An exposed protein surface that mixes acidic side chains, nonpolar patches and open backbone poses a problem of matching: each polar group a binder buries gives up water and needs a partner in return. The site here was such a surface, on an archaeal GST N-terminal domain-containing protein, and the binder was a nanobody.

Target sequence: MIILYRFLHCSYCDYVQEFMDEHAIIYEVVLVLKDKKPQEVLSTGGTVPVIKDNGKLISDSSKIIAYLRSNHLAKPA

Starting nanobody: QVQLQESGGGLVQAGGSLRLSCAASGTTFSYVRNGWYRQAPGKERELVAGINNRGETIYADSVKGRFTISRDNAKNTVYLQMNSLKPEDTAVYYCAVLESVIPLGPDDAAYWGQGTQVTVSS

This is the structural model for those sequences.
């Protein structure tokens, strides 16, 4: 189960979330408040988006998309 | 900046129906988990129904089979259809944007509407 950690207003988070929706990737959302950041966000540097996939944390939207393409999609020919 | 506006409350006889609406601005409901809570006088605010970003729903046991939560993404609006209403459903109903994956209590809500009164007479 993938968990997306995001702020309410976050263009990079929107991009990651829309990518997962487009590719039918199953995930849950945790809404992060800036004054109550969970350890998953703090331990990766305090920014969003962050995904957690079976305990693995990936931050930065470009790295997240690369991870999802490699691990949750068939690669294009 | 996030605003949640409930409507559709009122007085109804037992066995009747009401449909509550919650229109949002400053957020996109389909990106987050949303829900309806209610608070009767002298009681804690309790979860009634929730809907996640994928459209999956949960209900309190006391309303299962009678209430239906739904979302219209084009209108950025969440609904609560309440059928077979009972006097014990009398409460202020609140729309909420939720923080957690499993919303159990009011601490799991980030944003609240002002509330709409539902009164069910016998």
């Amino acid at each position: 189960m993938i968990i997306l950690y995001r702020f309410l207003h976050c263009s990079y988070c929107d991009y990651v979330q829309e990518f997962m929706d487009e590719h039918a990737i199953i995930y849950e959302v945790v809404l992060v408040l800036k004054d109550k950041k969970p350890q998953e966000v703090l331990s990766t540097g305090g920014t969003v988006p962050v995904i957690k996939d079976n305990g693995k944390l990936i931050s930065d939207s470009s790295k997240i998309i690369a991870y999802l393409r490699s691990n949750h999609l068939a690669k294009p020919a | 900046q996030v605003q949640l506006q409930e409507s559709g409350g009122g007085l109804v006889q037992a066995g009747g129906s009401l449909r509550l609406s919650c229109a949002a601005s400053g957020t996109t409901f389909s990106y987050v988990r949303n829900g309806w809570y209610r608070q009767a006088p002298g009681k804690e605010r309790e979860l009634v129904a929730g809907i996640n970003n994928r459209g999956e729903t949960i209900y309190a046991d006391s309303v299962k089979g009678r209430f239906t939560i739904s979302r219209d993404n084009a209108k950025n609006t969440v609904y609560l259809q309440m059928n077979s209403l009972k006097p014990e459903d009398t409460a202020v109903y609140y729309c909420a944007v939720l923080e957690s994956v499993i919303p159990l209590g009011p601490d799991d809500a980030a944003y609240w509407g002002q509330g709409t009164q539902v009164t069910v007479s016998s």

All structures and binding outcomes were predictions, with no experiment behind them. Residues are numbered sequentially along each chain, without an antibody numbering scheme.

In the starting model, the nanobody's CDR1 reached the target's Leu8, His9, a helix bearing Asp14, Gln17 and Glu18, and a strand bearing Glu28. CDR2 lay along target residues Ile26 to Val29, while CDR3 met Leu8, Glu28, Leu31, Leu33 and Lys36. Each step edited the baseline, meaning the best design up to that point.

The first step was E99K in CDR3. The binder's Glu99 shared a backbone hydrogen bond with target Leu31, rested against Leu33 and formed a salt bridge with Lys36. The variant's predicted affinity was about maintained, and the baseline stood. Lysine lost the salt bridge but kept the other contacts, suggesting that the charge pair contributed little.

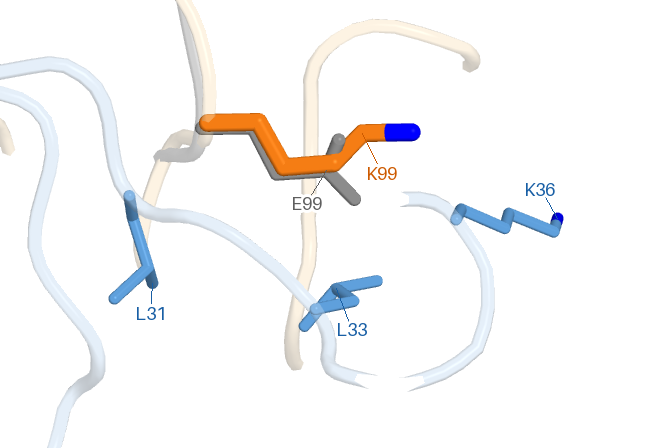
E99K near target Leu31, Leu33 and Lys36, with the old side chain gray, the new one orange and target residues blue. These views use one predicted model apiece and draw its polar contacts as dashes; the text counts only contacts that most of the models share.

N52F replaced a CDR2 asparagine that only grazed target Glu28. With this edit, the binder was predicted to underperform the baseline. No reliable pose emerged, but a phenyl ring beside a carboxylate could displace water without offering a hydrogen bond in return.

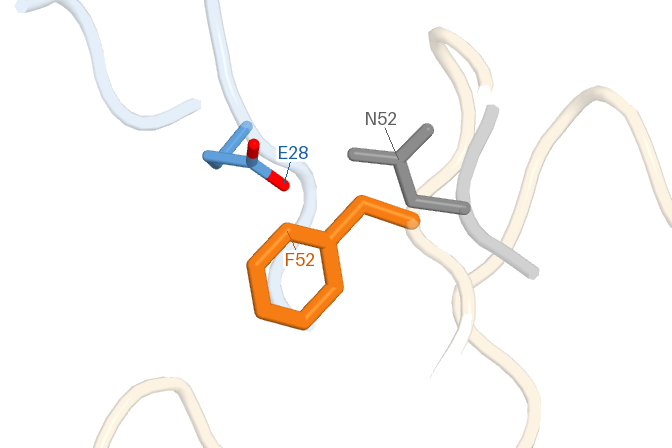
N52F beside target Glu28.

T27V/L98W changed CDR1's Thr27, which lay against target Leu8, and CDR3's Leu98, which brushed target Leu31. The pair was computed to be unfavorable for binding. Its placement was uncertain, and the effects of removing a hydroxyl and adding a bulky indole could not be separated.

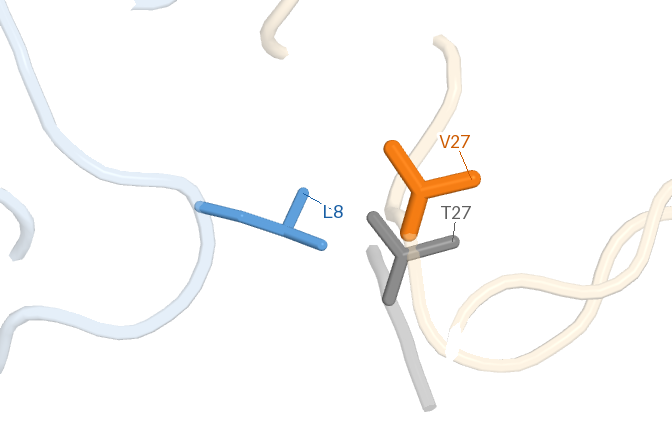
The T27V edit beside target Leu8.

Next came R54Q in CDR2. Arg54 leaned on target Ile26, hydrogen-bonded to the Tyr27 backbone and paired with Glu28. Predicted binding went up, and this variant became the baseline. Glutamine kept the Tyr27 backbone bond, settled against that residue and added hydrogen bonds to Asp21 and the Ile25 backbone. An amide can both donate and accept, and its fit along this loop apparently outweighed the lost salt bridge.

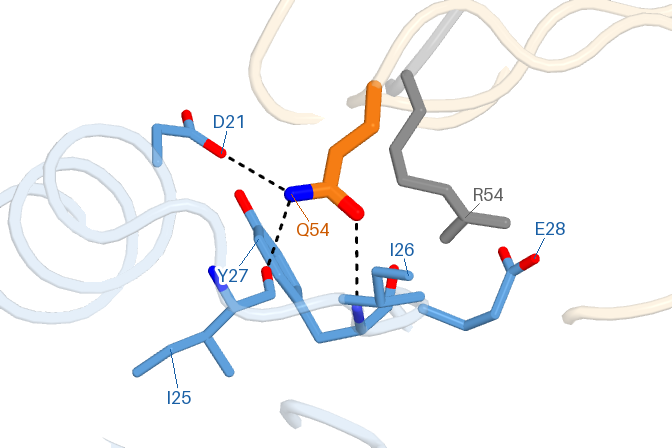
R54Q among target Asp21, Ile25, Ile26, Tyr27 and Glu28.

R33K/E99W altered CDR1's Arg33, salt-bridged to target Glu28, along with Glu99 and its contacts to target Leu31, Leu33 and Lys36. Predicted affinity decreased. The model gave no dependable pose, so either the shorter cation or the large ring could have been responsible.

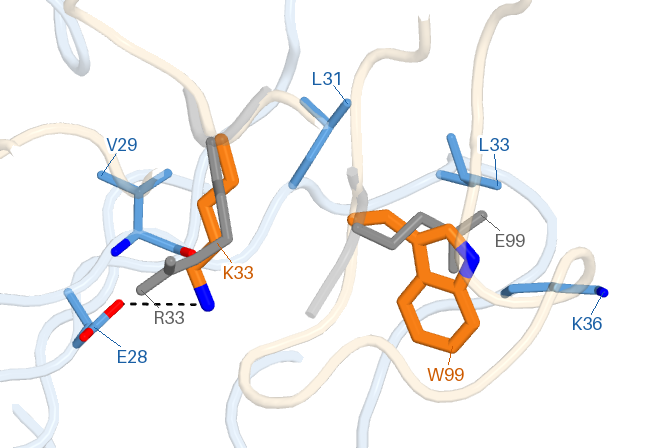
R33K/E99W with target Glu28, Val29, Leu31, Leu33 and Lys36.

S30R lengthened a CDR1 serine that made only glancing contact with target Gln17. The variant was expected to track the baseline closely and was not carried forward. Arg30 formed a salt bridge with target Glu18, and binder Tyr31 gained packing against that glutamate. A charge pair at the rim may have done little more than repay the cost of shedding water.

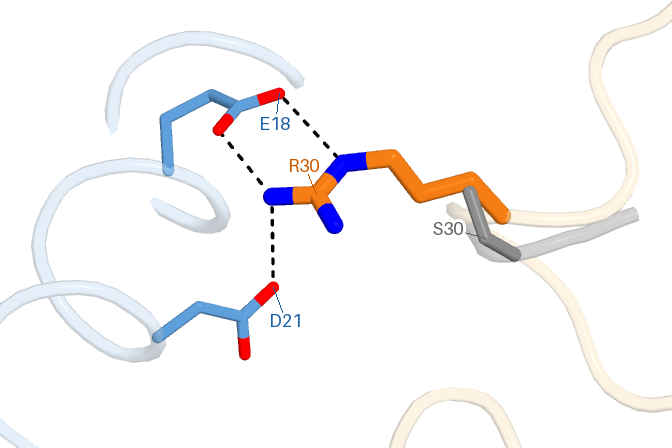
S30R near target Glu18 and Asp21.

Y31N edited the neighboring CDR1 residue. Tyr31 lay across target Arg6, Asp14 and Gln17, with a hydrogen bond from its backbone to Gln17 and another to Glu18. The edit was unfavorable for predicted binding. No pose could be trusted, but asparagine was plausibly too short to cover the same stretch of helix.

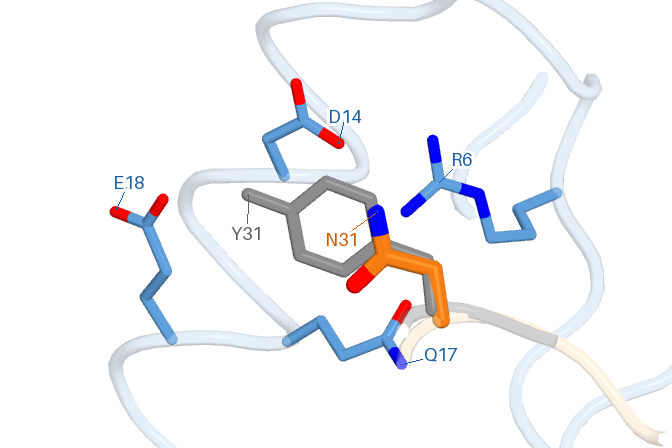
Y31N facing target Arg6, Asp14, Gln17 and Glu18.

Y31W put a larger aromatic in place of the same tyrosine. Modelled binding went down, and the pose was again unresolved. Size alone evidently did not suffice: the rigid indole may have fitted poorly or presented its hydrogen-bond donor at an unsuitable angle for the target's acids.

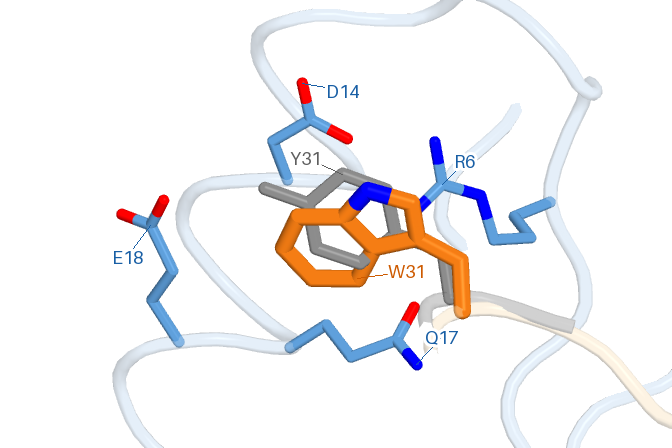
Y31W facing target Arg6, Asp14, Gln17 and Glu18.

S30I returned to the serine at the fringe of target Gln17. The variant's computed affinity decreased, with no settled pose to explain why. Since arginine had been tolerated, length was an unlikely cause. A branched, nonpolar side chain may have suited this polar rim or the loop's shape less well.

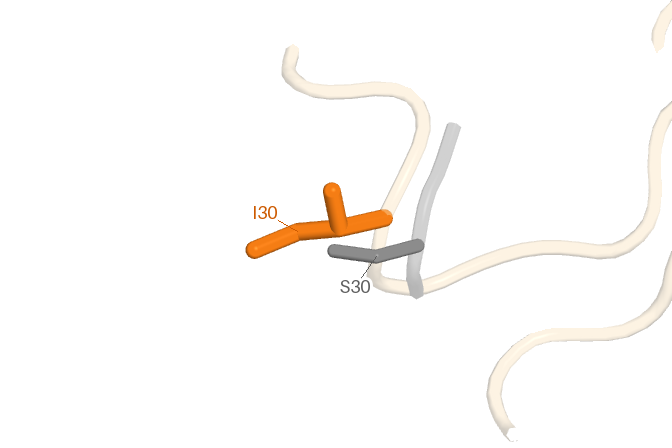
S30I, with no target residue close enough to be drawn.

Y31D swapped the helix-contacting tyrosine for a short acid. With it, the binder was predicted to fall far below the baseline. The pose was unreliable, but aspartate would have surrendered the ring's coverage, as asparagine did, while also bringing negative charge toward target Asp14 and Glu18.

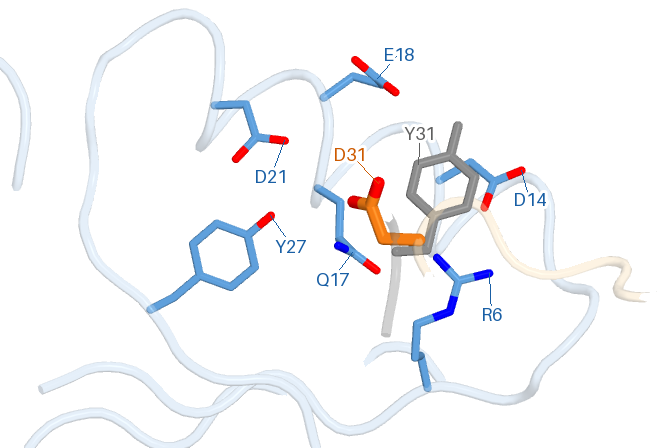
Y31D, overlaid on the baseline's pose, with target Arg6, Asp14, Gln17, Glu18, Asp21 and Tyr27.

L98G removed the CDR3 side chain that lightly touched target Leu31. This was strongly unfavorable for predicted binding and left no credible pose. So slight a contact could hardly explain the loss. Leucine may instead have supported the base of CDR3, which glycine would leave more flexible.

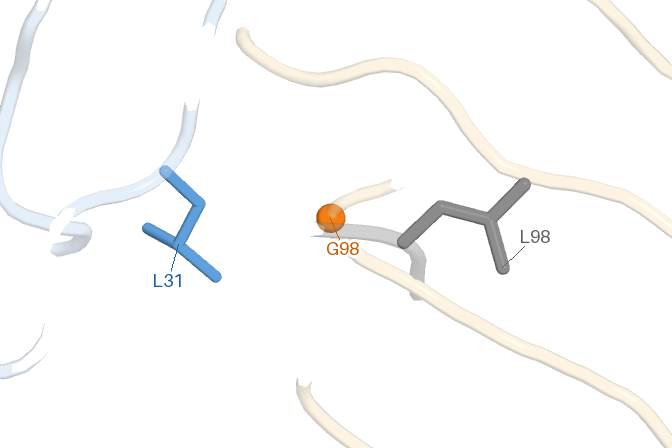
L98G near target Leu31.

L98F exchanged that leucine and its marginal contact for an aromatic ring. Predicted binding went down here too, without a well-defined complex. Nonpolar character was apparently not enough, which suggested that leucine's particular shape mattered.

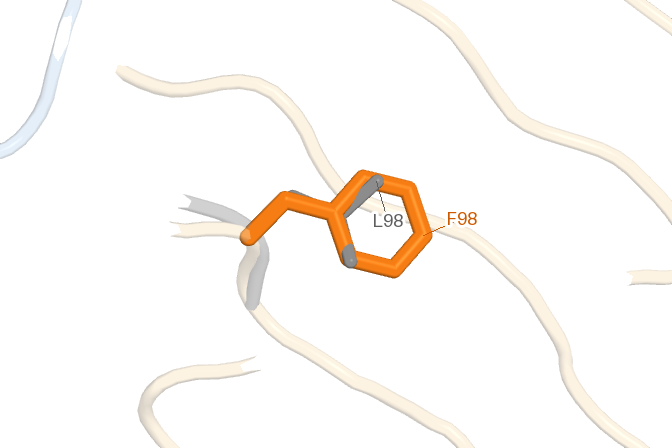
L98F, with no target residue within drawing range.

G26S/N53D changed CDR1's Gly26, whose backbone hydrogen-bonded to target His9, and CDR2's Asn53, which hydrogen-bonded to target Tyr27 and nestled against it and Val29. Predicted affinity decreased sharply, and the pose was indeterminate. A new carboxylate near target Glu28 was a plausible cause, but neither edit was tested alone.

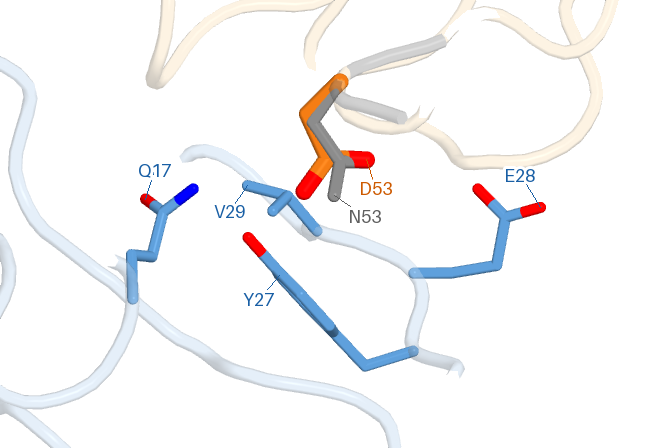
The N53D edit, overlaid on the baseline's pose, with target Gln17, Tyr27, Glu28 and Val29.

G26Q/Y31R replaced the glycine bonded to target His9 and the tyrosine spanning the target's helix. The variant was predicted to match the baseline closely and was not kept. Gln26 preserved the backbone bond. Arg31 lay along Asp14, Gln17 and Glu18, kept the backbone bond to Gln17 and formed salt bridges with both acids, though it approached the like-charged target Arg6. Within this pair, a long, flexible hydrogen-bond donor seemed able to stand in for tyrosine.

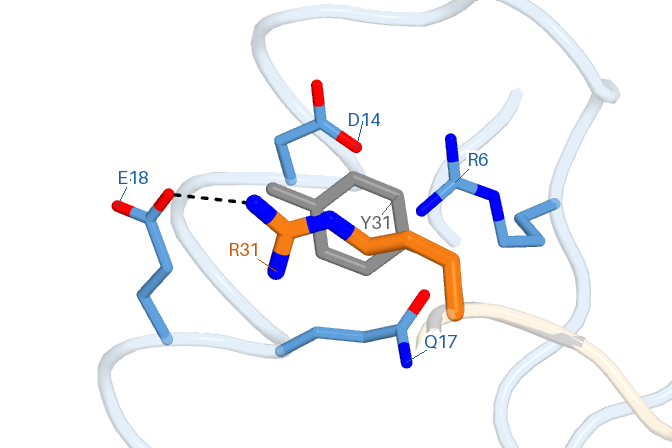
The Y31R edit facing target Arg6, Asp14, Gln17 and Glu18.

L98Y placed a phenol where leucine had skimmed target Leu31. It was computed to be very unfavorable for binding, and no firm pose resulted. With glycine and phenylalanine also faring poorly, the simplest inference was a snug space within the binder that tolerated neither a cavity nor a ring.

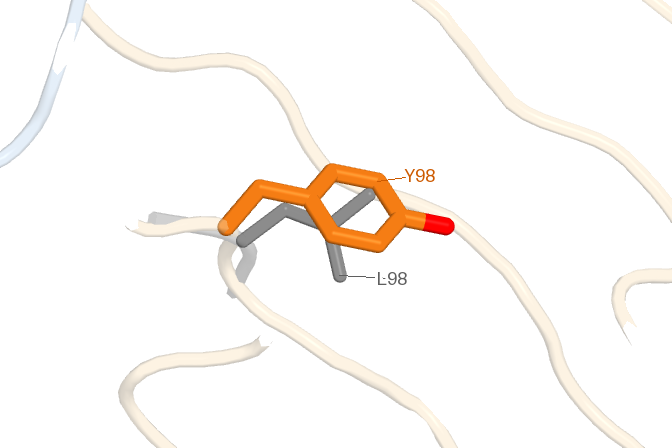
L98Y, with no target residue near enough to show.

E56R reversed the charge of a CDR2 glutamate that sat close to the target's own Glu28. Predicted binding went up, and the edit joined R54Q in the baseline. Arg56 formed a salt bridge with Glu28 and a hydrogen bond to the Tyr27 backbone, although binder Thr27 lost its contact with target Leu8. Turning repulsion into attraction was the likely benefit.

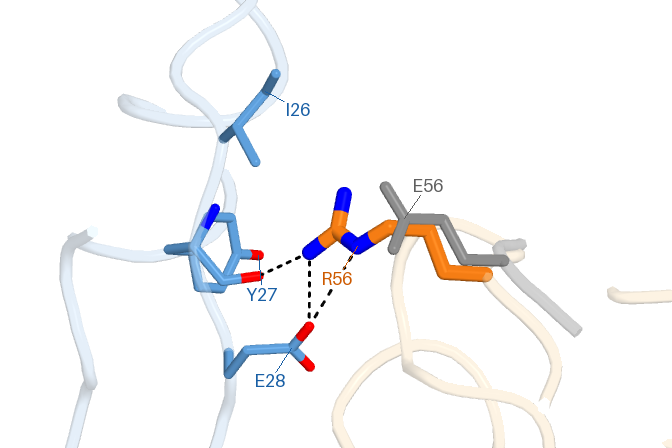
E56R near target Ile26, Tyr27 and Glu28.

P106V changed a CDR3 proline with no consistent target contact. Predicted affinity was essentially maintained, so the baseline kept proline. Valine also stayed clear of the target, and the loop apparently did not depend on proline's rigidity here.

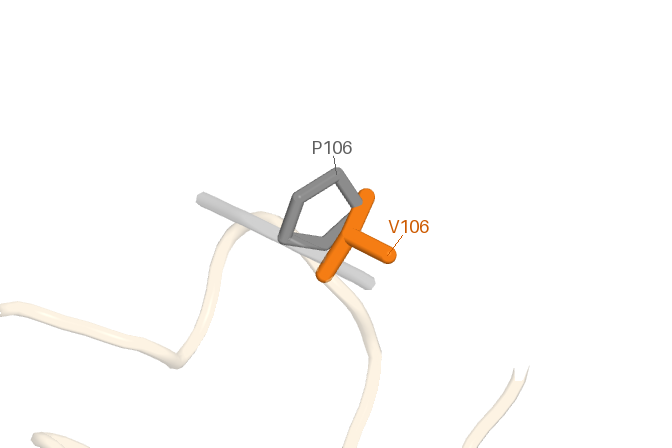
P106V, with no target residue close enough to be drawn.

F29L/R33N edited two CDR1 residues: Phe29, which had no lasting target contact, and Arg33, which paired with target Glu28. Together they were predicted to outbind the baseline, and both were carried forward. Leu29 remained off the interface, while Asn33 hydrogen-bonded to the backbone of target Val29. With Arg56 already serving Glu28, the old salt bridge may have been dispensable. Leucine could also have adjusted the loop, so neither edit could take sole credit.

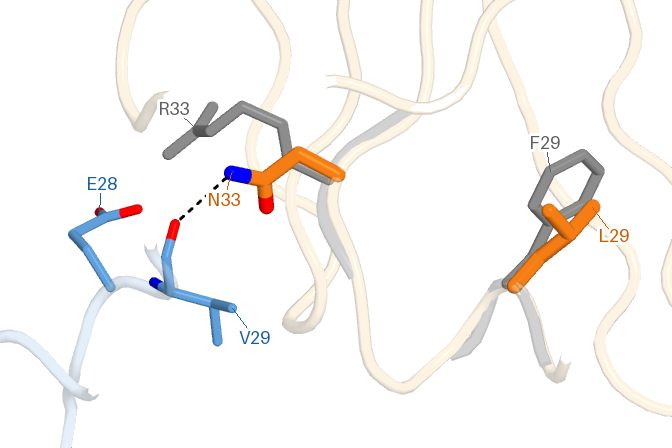
F29L/R33N with target Glu28 and Val29.

N52R replaced the CDR2 asparagine, which by then hydrogen-bonded to target Glu28. The edit was favorable for predicted binding and entered the baseline. Arg52 lay against Glu28 and formed a salt bridge with it, and binder Tyr31 gained packing against target Glu18. Arginine probably supplied the charged partner that phenylalanine could not, although those edits were made on different baselines.

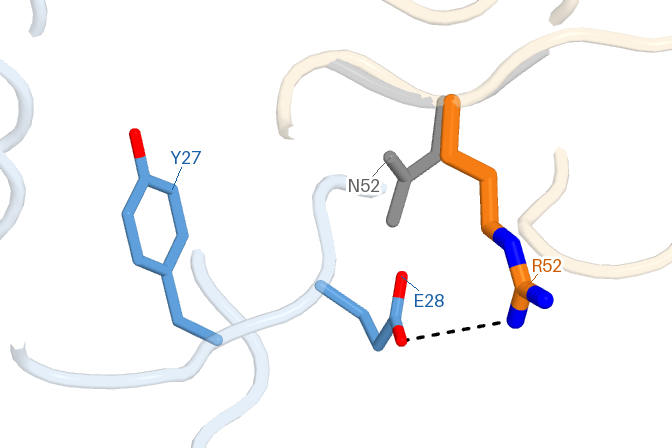
N52R beside target Tyr27 and Glu28.

That variant, F29L/R33N/N52R/R54Q/E56R, was the best design overall, with a confidently modelled interface and much better predicted binding than the start. In its model, Arg52 held the salt bridge to target Glu28, Arg56 no longer showed a steady contact, and Thr27 again touched target Leu8.

Final nanobody: QVQLQESGGGLVQAGGSLRLSCAASGTTLSYVNNGWYRQAPGKERELVAGIRNQGRTIYADSVKGRFTISRDNAKNTVYLQMNSLKPEDTAVYYCAVLESVIPLGPDDAAYWGQGTQVTVSS

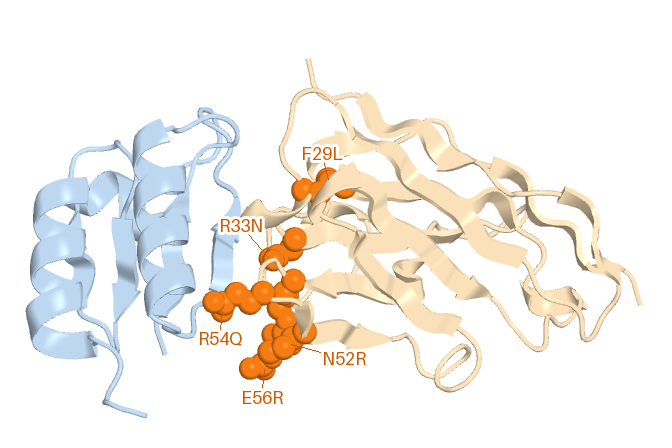
The final complex, with the target pale blue, the binder pale orange and side chains that differ from the start as orange spheres.

For this target, the predictions favored a well-placed cation at Glu28, supplied by binder Arg52, with no acid at nearby position 56. They favored neutral amides along the adjoining loop and strand: binder Gln54 for target Asp21 and the Ile25 and Tyr27 backbone, Asn53 for Tyr27, and Asn33, gained alongside Leu29, for the Val29 backbone. The target's acidic helix was best served by a far-reaching hydrogen-bond donor at position 31, either tyrosine or possibly arginine.

Binder Val2, Thr27 and Tyr111 covered target Leu8, and Val101 rested against Glu28. Positions 26 and 99 contributed backbone bonds to target His9 and Leu31 that survived some side-chain changes. The predictions favored keeping Leu98 despite its minimal contact, and avoiding asparagine, tryptophan and especially aspartate at 31, isoleucine at 30 and phenylalanine at 52. A new salt bridge did not by itself ensure a predicted gain, and the improvements all involved polar groups meeting the target between Asp21 and Val29.